The target is an integron gene cassette protein from Lysobacter, and the sequence used here may be just one domain of it. The binding site is largely helical, with contributions from the N-terminus and a short loop.

Target sequence: MDPISLEDLALLDVLQRIDHGHAPDDHSRTLRERLIESALAHADEDGTLALTDAGVERCKSLRHRMAADAEAAQVLKDREEAAQETEAP

Starting design, a 90-residue minibinder: PSKELEEFISKLKRDVAEAKELAKEIIEEIESPKGRKEFLRNFMKMLEIQVMAQVAFFIRRNPEDRKEALKLLKELKKKIERFFERLINQ

Folding the sequences together gives this model.
């Protein structure tokens, strides 16, 4: 299973902030500009940022991949806790 | 440790180093101190999930390396957490 790239992780953060209506000073200008260049976000008439349909779909896709990885991570957390409980003689 | 484990961990450490540098670059462009802290917390959480998932997938393919892989994961997670906590608290 290929990991989500570091750039896509950062992109997911910005996608979610835009989708949740965060002010522009709360997220990266460079990543915001990249999203606009890639047609994943756009500015409305009043300058308000919103996700395009493609941006919404990209956010959903990354969230689905993240959820799969989170499930695998939870299995490891459970095993780490069990190993800690069995380390003492 | 196996050659596969050594190559996997080396790649994983390089990816984490790149993530640390990327996080530093990103917070330079977030004006709000609150936004910087929220980004750092979220990005650290996502990074740890990715690292743990990659270790889980590696263990599935290489079950004989399970103990050593989990030990190295524990060490790497602590380093990630220390790095991001320093940035959050600066």
């Amino acid at each position: 299973m290929d990991p989500i790239s570091l750039e896509d992780l950062a992109l997911l953060d910005v996608l979610q902030r835009i989708d949740h209506g965060h002010a522009p000073d709360d997220h990266s200008r460079t990543l915001r500009e990249r999203l606009i260049e890639s047609a994943l976000a756009h500015a409305d008439e009043d300058g308000t940022l919103a996700l395009t349909d493609a941006g919404v779909e990209r956010c959903k896709s990354l969230r689905h991949r993240m959820a799969a990885d989170a499930e695998a991570a939870q299995v490891l957390k459970d095993r780490e806790e069990a190993a800690q409980e069995t380390e003492a003689p | 440790p196996s050659k596969e484990l050594e190559e996997f961990i080396s790649k994983l450490k390089r990816d984490v180093a790149e993530a640390k540098e990327l996080a530093k670059e990103i917070i330079e462009e977030i004006e709000s101190p609150k936004g910087r802290k929220e980004f750092l917390r979220n990005f650290m959480k996502m990074l740890e999930i990715q690292v743990m998932a990659q270790v889980a997938f590696f263990i599935r393919r290489n079950p004989e390396d399970r103990k050593e892989a989990l030990k190295l994961l524990k060490e790497l997670k602590k380093k990630i957490e220390r790095f991001f906590e320093r940035l959050i608290n600066q």

Binder helix 1 touches target L6 and L31, and the following loop runs along target D25 to S28. Helix 2 crosses from target R17 and D13, over L9 and M66, to L76, which helix 3 also reaches. All structures and effects reported here come from computational prediction, not from measurement. Each mutant is made from and compared with the current lead, the best design at that point.

## Mutant 1: G35D

G35D is predicted to make the binder far less sticky toward the target. Binder G35, in helix 2, only grazes target R17 and D26. The mutant cannot be placed reliably, so its contacts are unknown, but a carboxylate beside target D26 could cause both crowding and repulsion. The starting design remains the current lead.

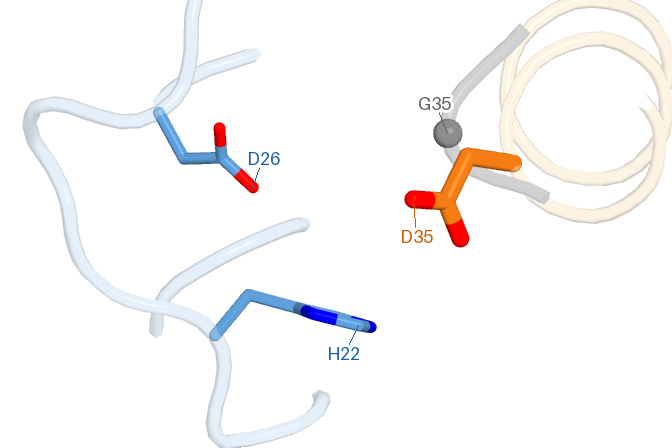
G35D near target H22 and D26, with the old side chain in gray, the new one in orange and target residues in blue. Dashes in these pictures mark polar contacts in a single prediction; the text goes by what most predictions agree on, which may be fewer bonds.

## Mutant 2: E38V+F43V

E38V+F43V is computed to be strongly affinity-reducing and is dropped. In binder helix 2, V38 rests against target R17 without the salt bridge and hydrogen bond of E38. F43 covers target L9 and A10, whereas the smaller V43 only brushes L6. Binder E31 and F39 also lose contacts. Lost charge pairing, lost hydrophobic packing or both may be responsible.

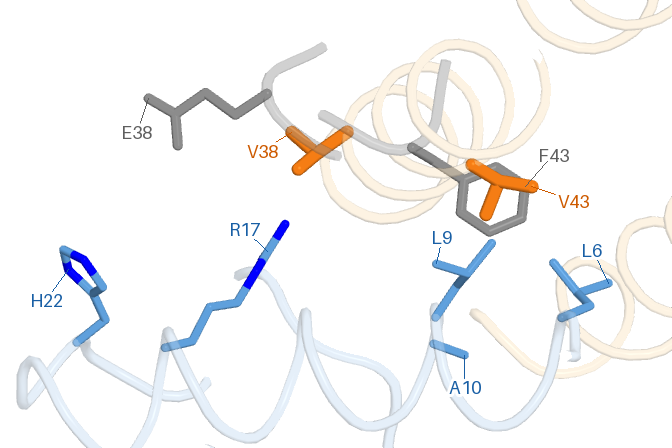
E38V+F43V with target L6, L9, A10 and R17.

## Mutant 3: I49K

With I49K, predicted target engagement falls far below that of the current lead, which stays in place. Binder I49, in helix 2, lies against target M66, D69 and A70, and the mutant has no dependable binding geometry. Although target D69 offers an opposite charge, this spot appears to need a nonpolar side chain.

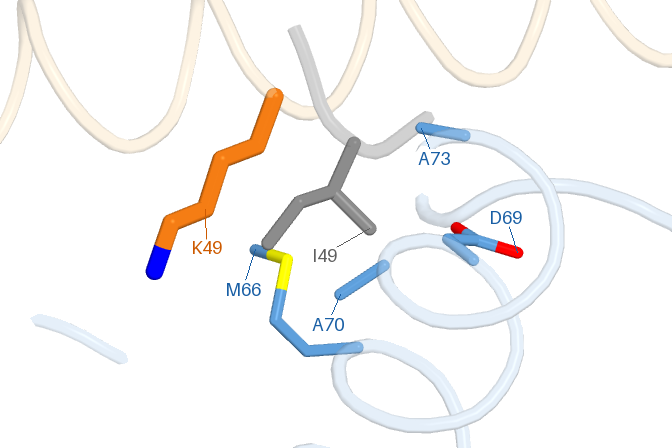
I49K with target M66, D69, A70 and A73.

## Mutant 4: E31K+A53L

According to the prediction, E31K+A53L makes the binder much worse at holding the target, and neither change is kept. In the binder loop, K31 removes a like-charge pairing with target D25 and retains the backbone hydrogen bond to it. In helix 2, L53 extends the contact of A53 with target D69 to A72 and A73. However, binder E38 and N42 lose hydrogen bonds to target R17 and D13. The bulkier leucine may displace the helix, though the changes cannot be separated.

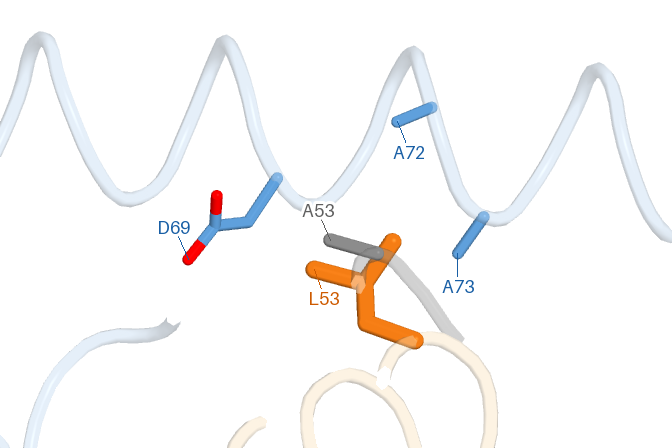
A53L with target D69, A72 and A73.

## Mutant 5: E29Y+I49V

E29Y+I49V leaves the modelled binder far less sticky and is discarded. Binder E29, at the end of helix 1, touches target S28 and hydrogen-bonds to T30. Tyrosine replaces its charge with a large ring, while valine shortens the side chain facing target M66, D69 and A70. Without a reliable model of this complex, contacts cannot explain the loss.

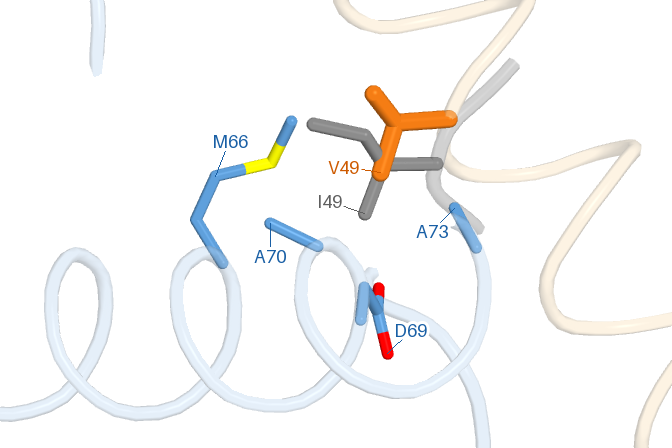
I49V with target M66, D69, A70 and A73.

## Mutant 6: E29D

E29D is predicted to be affinity-enhancing. Binder D29 keeps the contacts of E29 with target S28 and T30, and adds a salt bridge and a backbone-to-backbone hydrogen bond with target R29. Aspartate carries the same charge on a chain one methylene shorter, which plausibly lets the backbones approach more closely. This mutant becomes the current lead.

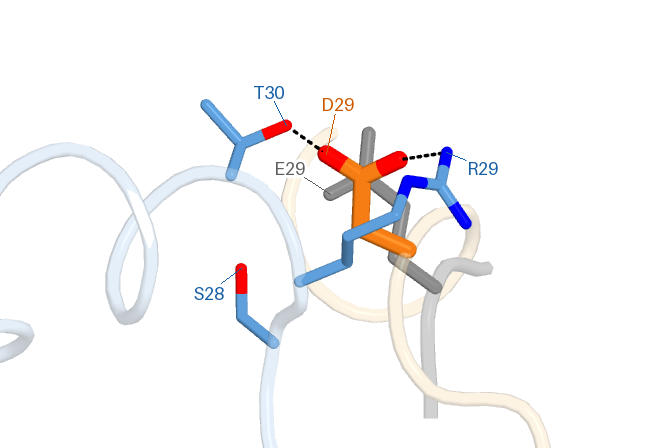
E29D with target S28, R29 and T30.

## Mutant 7: Q50N

Q50N reduces computed target engagement relative to the current lead, so glutamine stays. Binder Q50, in helix 2, hydrogen-bonds to the backbone of target I4 and sits against I4 and L9. N50 preserves the bond but loses the packing, suggesting that the length of glutamine matters as well as its amide. New contacts from binder F57 and R66 do not compensate.

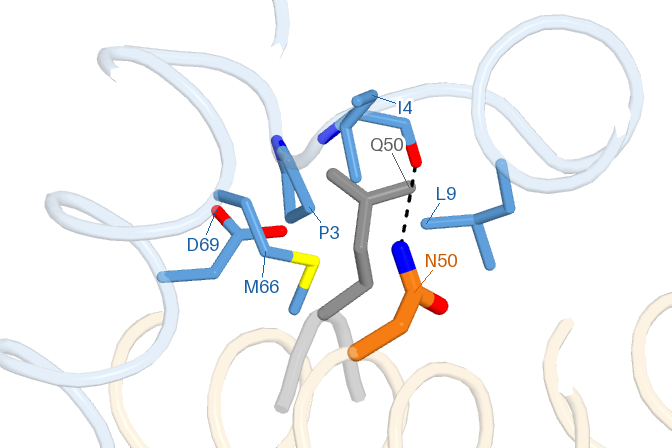
Q50N with target P3, I4 and L9.

## Mutant 8: I30T+G35Y

In the prediction, I30T+G35Y makes the binder worse at holding the target, and the pair is dropped. Binder loop residue I30 lies along target D26, H27 and S28, while T30 barely reaches S28. Y35 adds a hydrogen bond to target D13 and packing against R17, D26 and H27, yet binder E31 and S32 lose their backbone bonds to target D25. The disturbed loop probably costs more than the new contacts return.

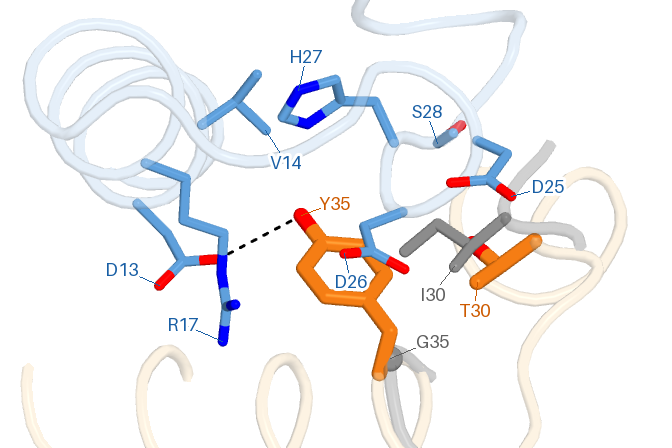
I30T+G35Y with target D13, R17 and D25 to S28.

## Mutant 9: P1S+L22M

P1S+L22M is expected to render the binder stickier toward the target. In helix 1, the long, flexible M22 keeps the contact of L22 with target L6 and also reaches E7. The binder's first residue makes no lasting contact as proline or serine. M22 is therefore the likelier contributor, although it is not tested alone. Both changes enter the current lead.

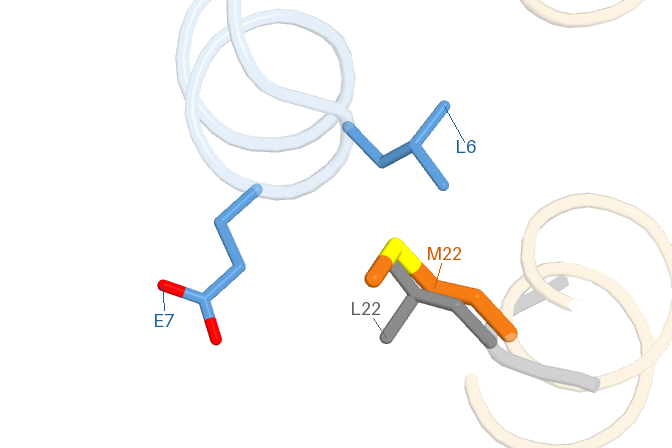
L22M with target L6 and E7.

## Mutant 10: E18R+E38W

E18R+E38W is modelled as affinity-enhancing. In binder helix 1, R18 touches target L6 as E18 does, and its reversed charge allows a salt bridge with target E7, which binder M22 no longer touches. W38 gives up the salt bridge and hydrogen bond to target R17 and lies against it instead, as aromatic rings often do with arginine. Either change could account for the gain, and both are carried forward.

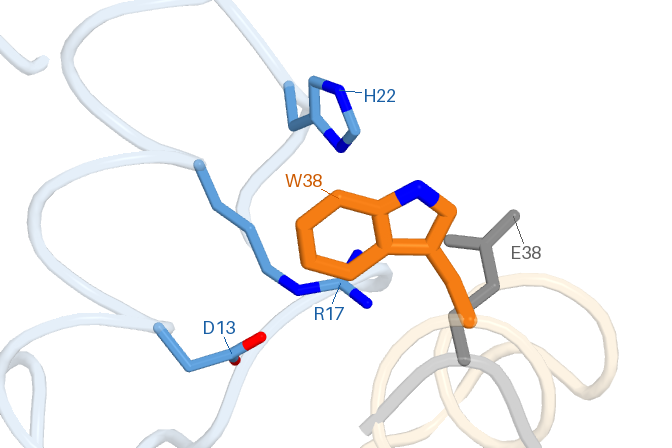
E38W with target D13, R17 and H22.

## Mutant 11: M52E+Q54N

With M52E+Q54N, predicted engagement is comparable to that of the current lead, which is retained. In binder helix 2, E52 still touches target A73 and replaces the packing of M52 against target K77 with a salt bridge. N54 contacts target P3 as Q54 does. Elsewhere, binder R66 pairs with target E80 and binder V55 leaves target L76, so gains and losses may cancel.

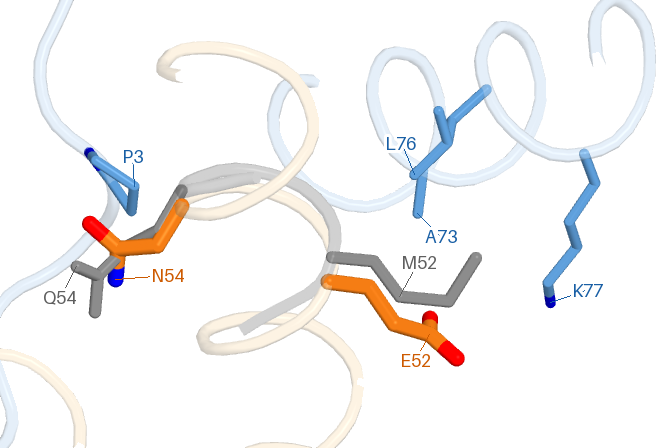
M52E+Q54N with target P3, A73, L76 and K77.

## Mutant 12: I30K+F57V

According to the prediction, I30K+F57V makes the binder far worse at holding the target. I30 rests on target D26 to S28, and F57, in helix 2, on target P3 and A72. Neither replacement keeps a stable contact, and binder R18 and D29 also lose interactions. Removing hydrophobic support at separate parts of the interface seems to unsettle it broadly. The pair is not kept.

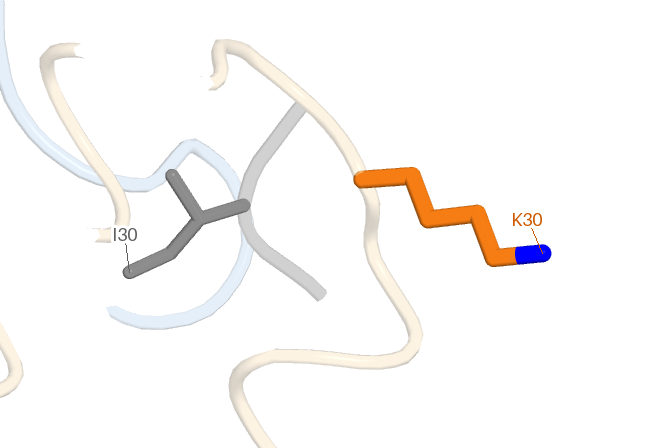
I30K, with the old binder laid onto the new pose and no target residue close enough to draw.

## Mutant 13: R18Y+W38D

R18Y+W38D leaves the binder about as sticky as before in the prediction, and the current lead stands. Y18 stays on target L6 and exchanges the salt bridge to target E7 for packing and a hydrogen bond. D38 replaces packing against target R17 with a backbone hydrogen bond. Binder M22 regains target E7, and binder M46 shifts from target L12 to D13. Both positions may accept varied chemistry, or the changes may offset each other.

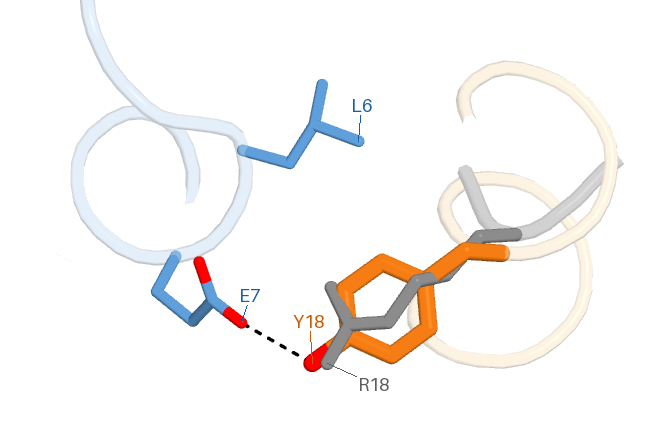
R18Y with target L6 and E7.

## Mutant 14: M46I+R66H

M46I+R66H is computed to be strongly affinity-reducing and is discarded. Binder M46, in helix 2, reaches target L9, L12 and M66, whereas I46 misses L12. Position 66, in binder helix 3, has no persistent contact before or after. This points tentatively to a poor fit of the branched isoleucine. The missing L12 contact is an incomplete explanation, since mutant 13 loses it without a net penalty.

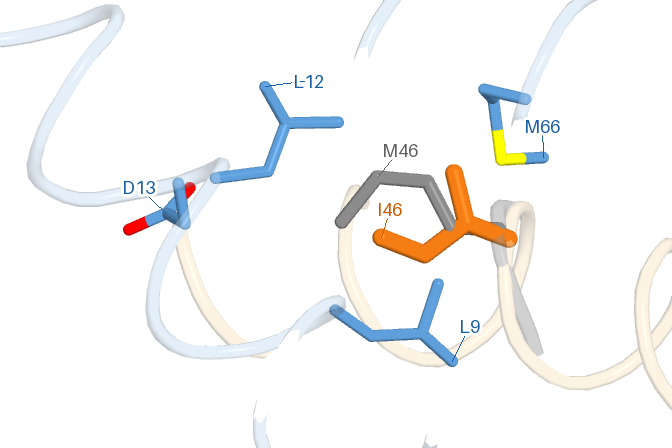
M46I with target L9, L12, D13 and M66.

## Mutant 15: A53S+K74R

A53S+K74R gives modelled engagement similar to that of the current lead and is not adopted. S53 keeps the contacts of A53 with target P3 and D69 and adds a hydrogen bond to D69, while binder F57 loses target A72. In helix 3, R74 only skims target E80, much like K74. Together with mutant 4, this suggests that position 53 suits a small side chain.

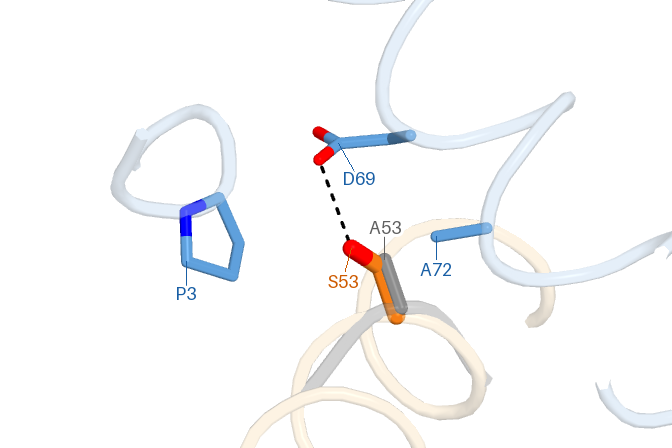
A53S with target P3, D69 and A72.

## Mutant 16: D29Y+V55M

D29Y+V55M is predicted to make the binder much worse at holding the target and is dropped. Tyrosine removes the carboxylate from a residue bonded to target R29 and T30, and methionine lengthens a helix 2 side chain resting on target L76. No trustworthy arrangement of the complex emerges. Mutant 5 behaves alike, casting suspicion on Y29, although each mutant carries a second change.

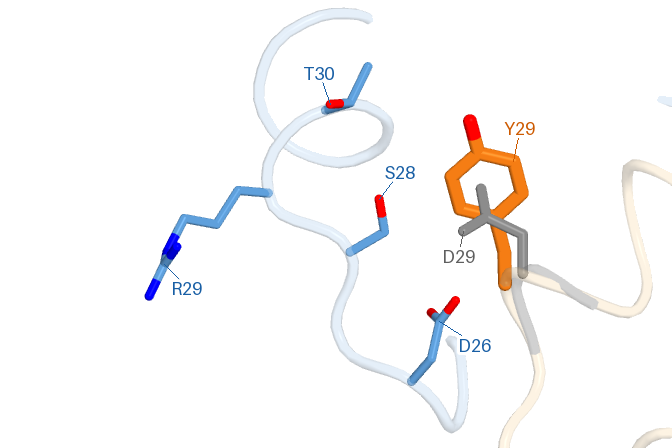
D29Y with target D26, S28, R29 and T30.

## Mutant 17: M46F+I49R

M46F+I49R renders the binder far less sticky in the prediction and is not kept. F46 retains target L9 and M66 but loses L12. R49 retains target M66 and A70 but loses D69, forming no salt bridge despite the opposite charge. Binder N42 also loses its hydrogen bond to target D13. The larger side chains may keep helix 2 from seating closely.

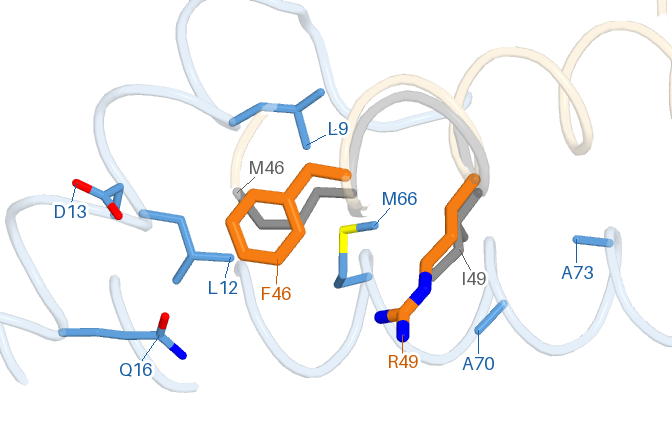
M46F+I49R with target L9, L12, D13, M66 and A70.

## Final design

The best design is mutant 10, which carries P1S+E18R+L22M+E29D+E38W. It is predicted to bind far better than the starting design, and its interface is modelled with confidence.

Final sequence: SSKELEEFISKLKRDVARAKEMAKEIIEDIESPKGRKWFLRNFMKMLEIQVMAQVAFFIRRNPEDRKEALKLLKELKKKIERFFERLINQ

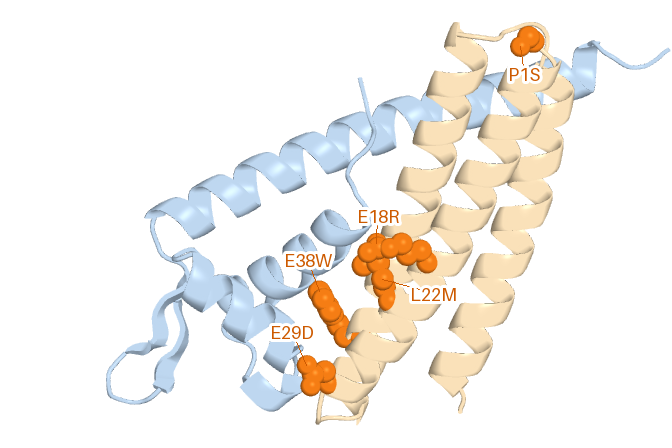
The whole final complex, with the target in pale blue, the binder in pale orange and side chains that differ from the start as orange spheres.

## What the target wants from a binder

The predictions favor a closely fitted, mostly nonpolar face on binder helix 2. F43 covers target L9 and A10, flexible M46 fits among L9, L12 and M66, I49 meets M66, D69 and A70, and F57 spans P3 and A72. They also favor the full length of glutamine at binder position 50 and, more tentatively, a small residue at 53. Of these preferences, only I49 and Q50 rest on single changes.

The predicted gains lie around this face. The clearest is aspartate at binder position 29, paired with target R29 and T30, next to a loop in which I30 supplies packing and E31 and S32 bond to the backbone of target D25. Paired changes support binder R18 and M22 near target L6 and E7, and binder W38 against target R17, although Y18 with D38 does about as well.

The predictions argue against positive charge at binder position 49, aspartate at 35 and shortening Q50. With less certainty, they disfavor tyrosine at 29 or 35, polar residues at 30, isoleucine or phenylalanine at 46, and valine in place of F43 or F57. They give little reward for added contacts that come at the expense of existing packing or backbone hydrogen bonds.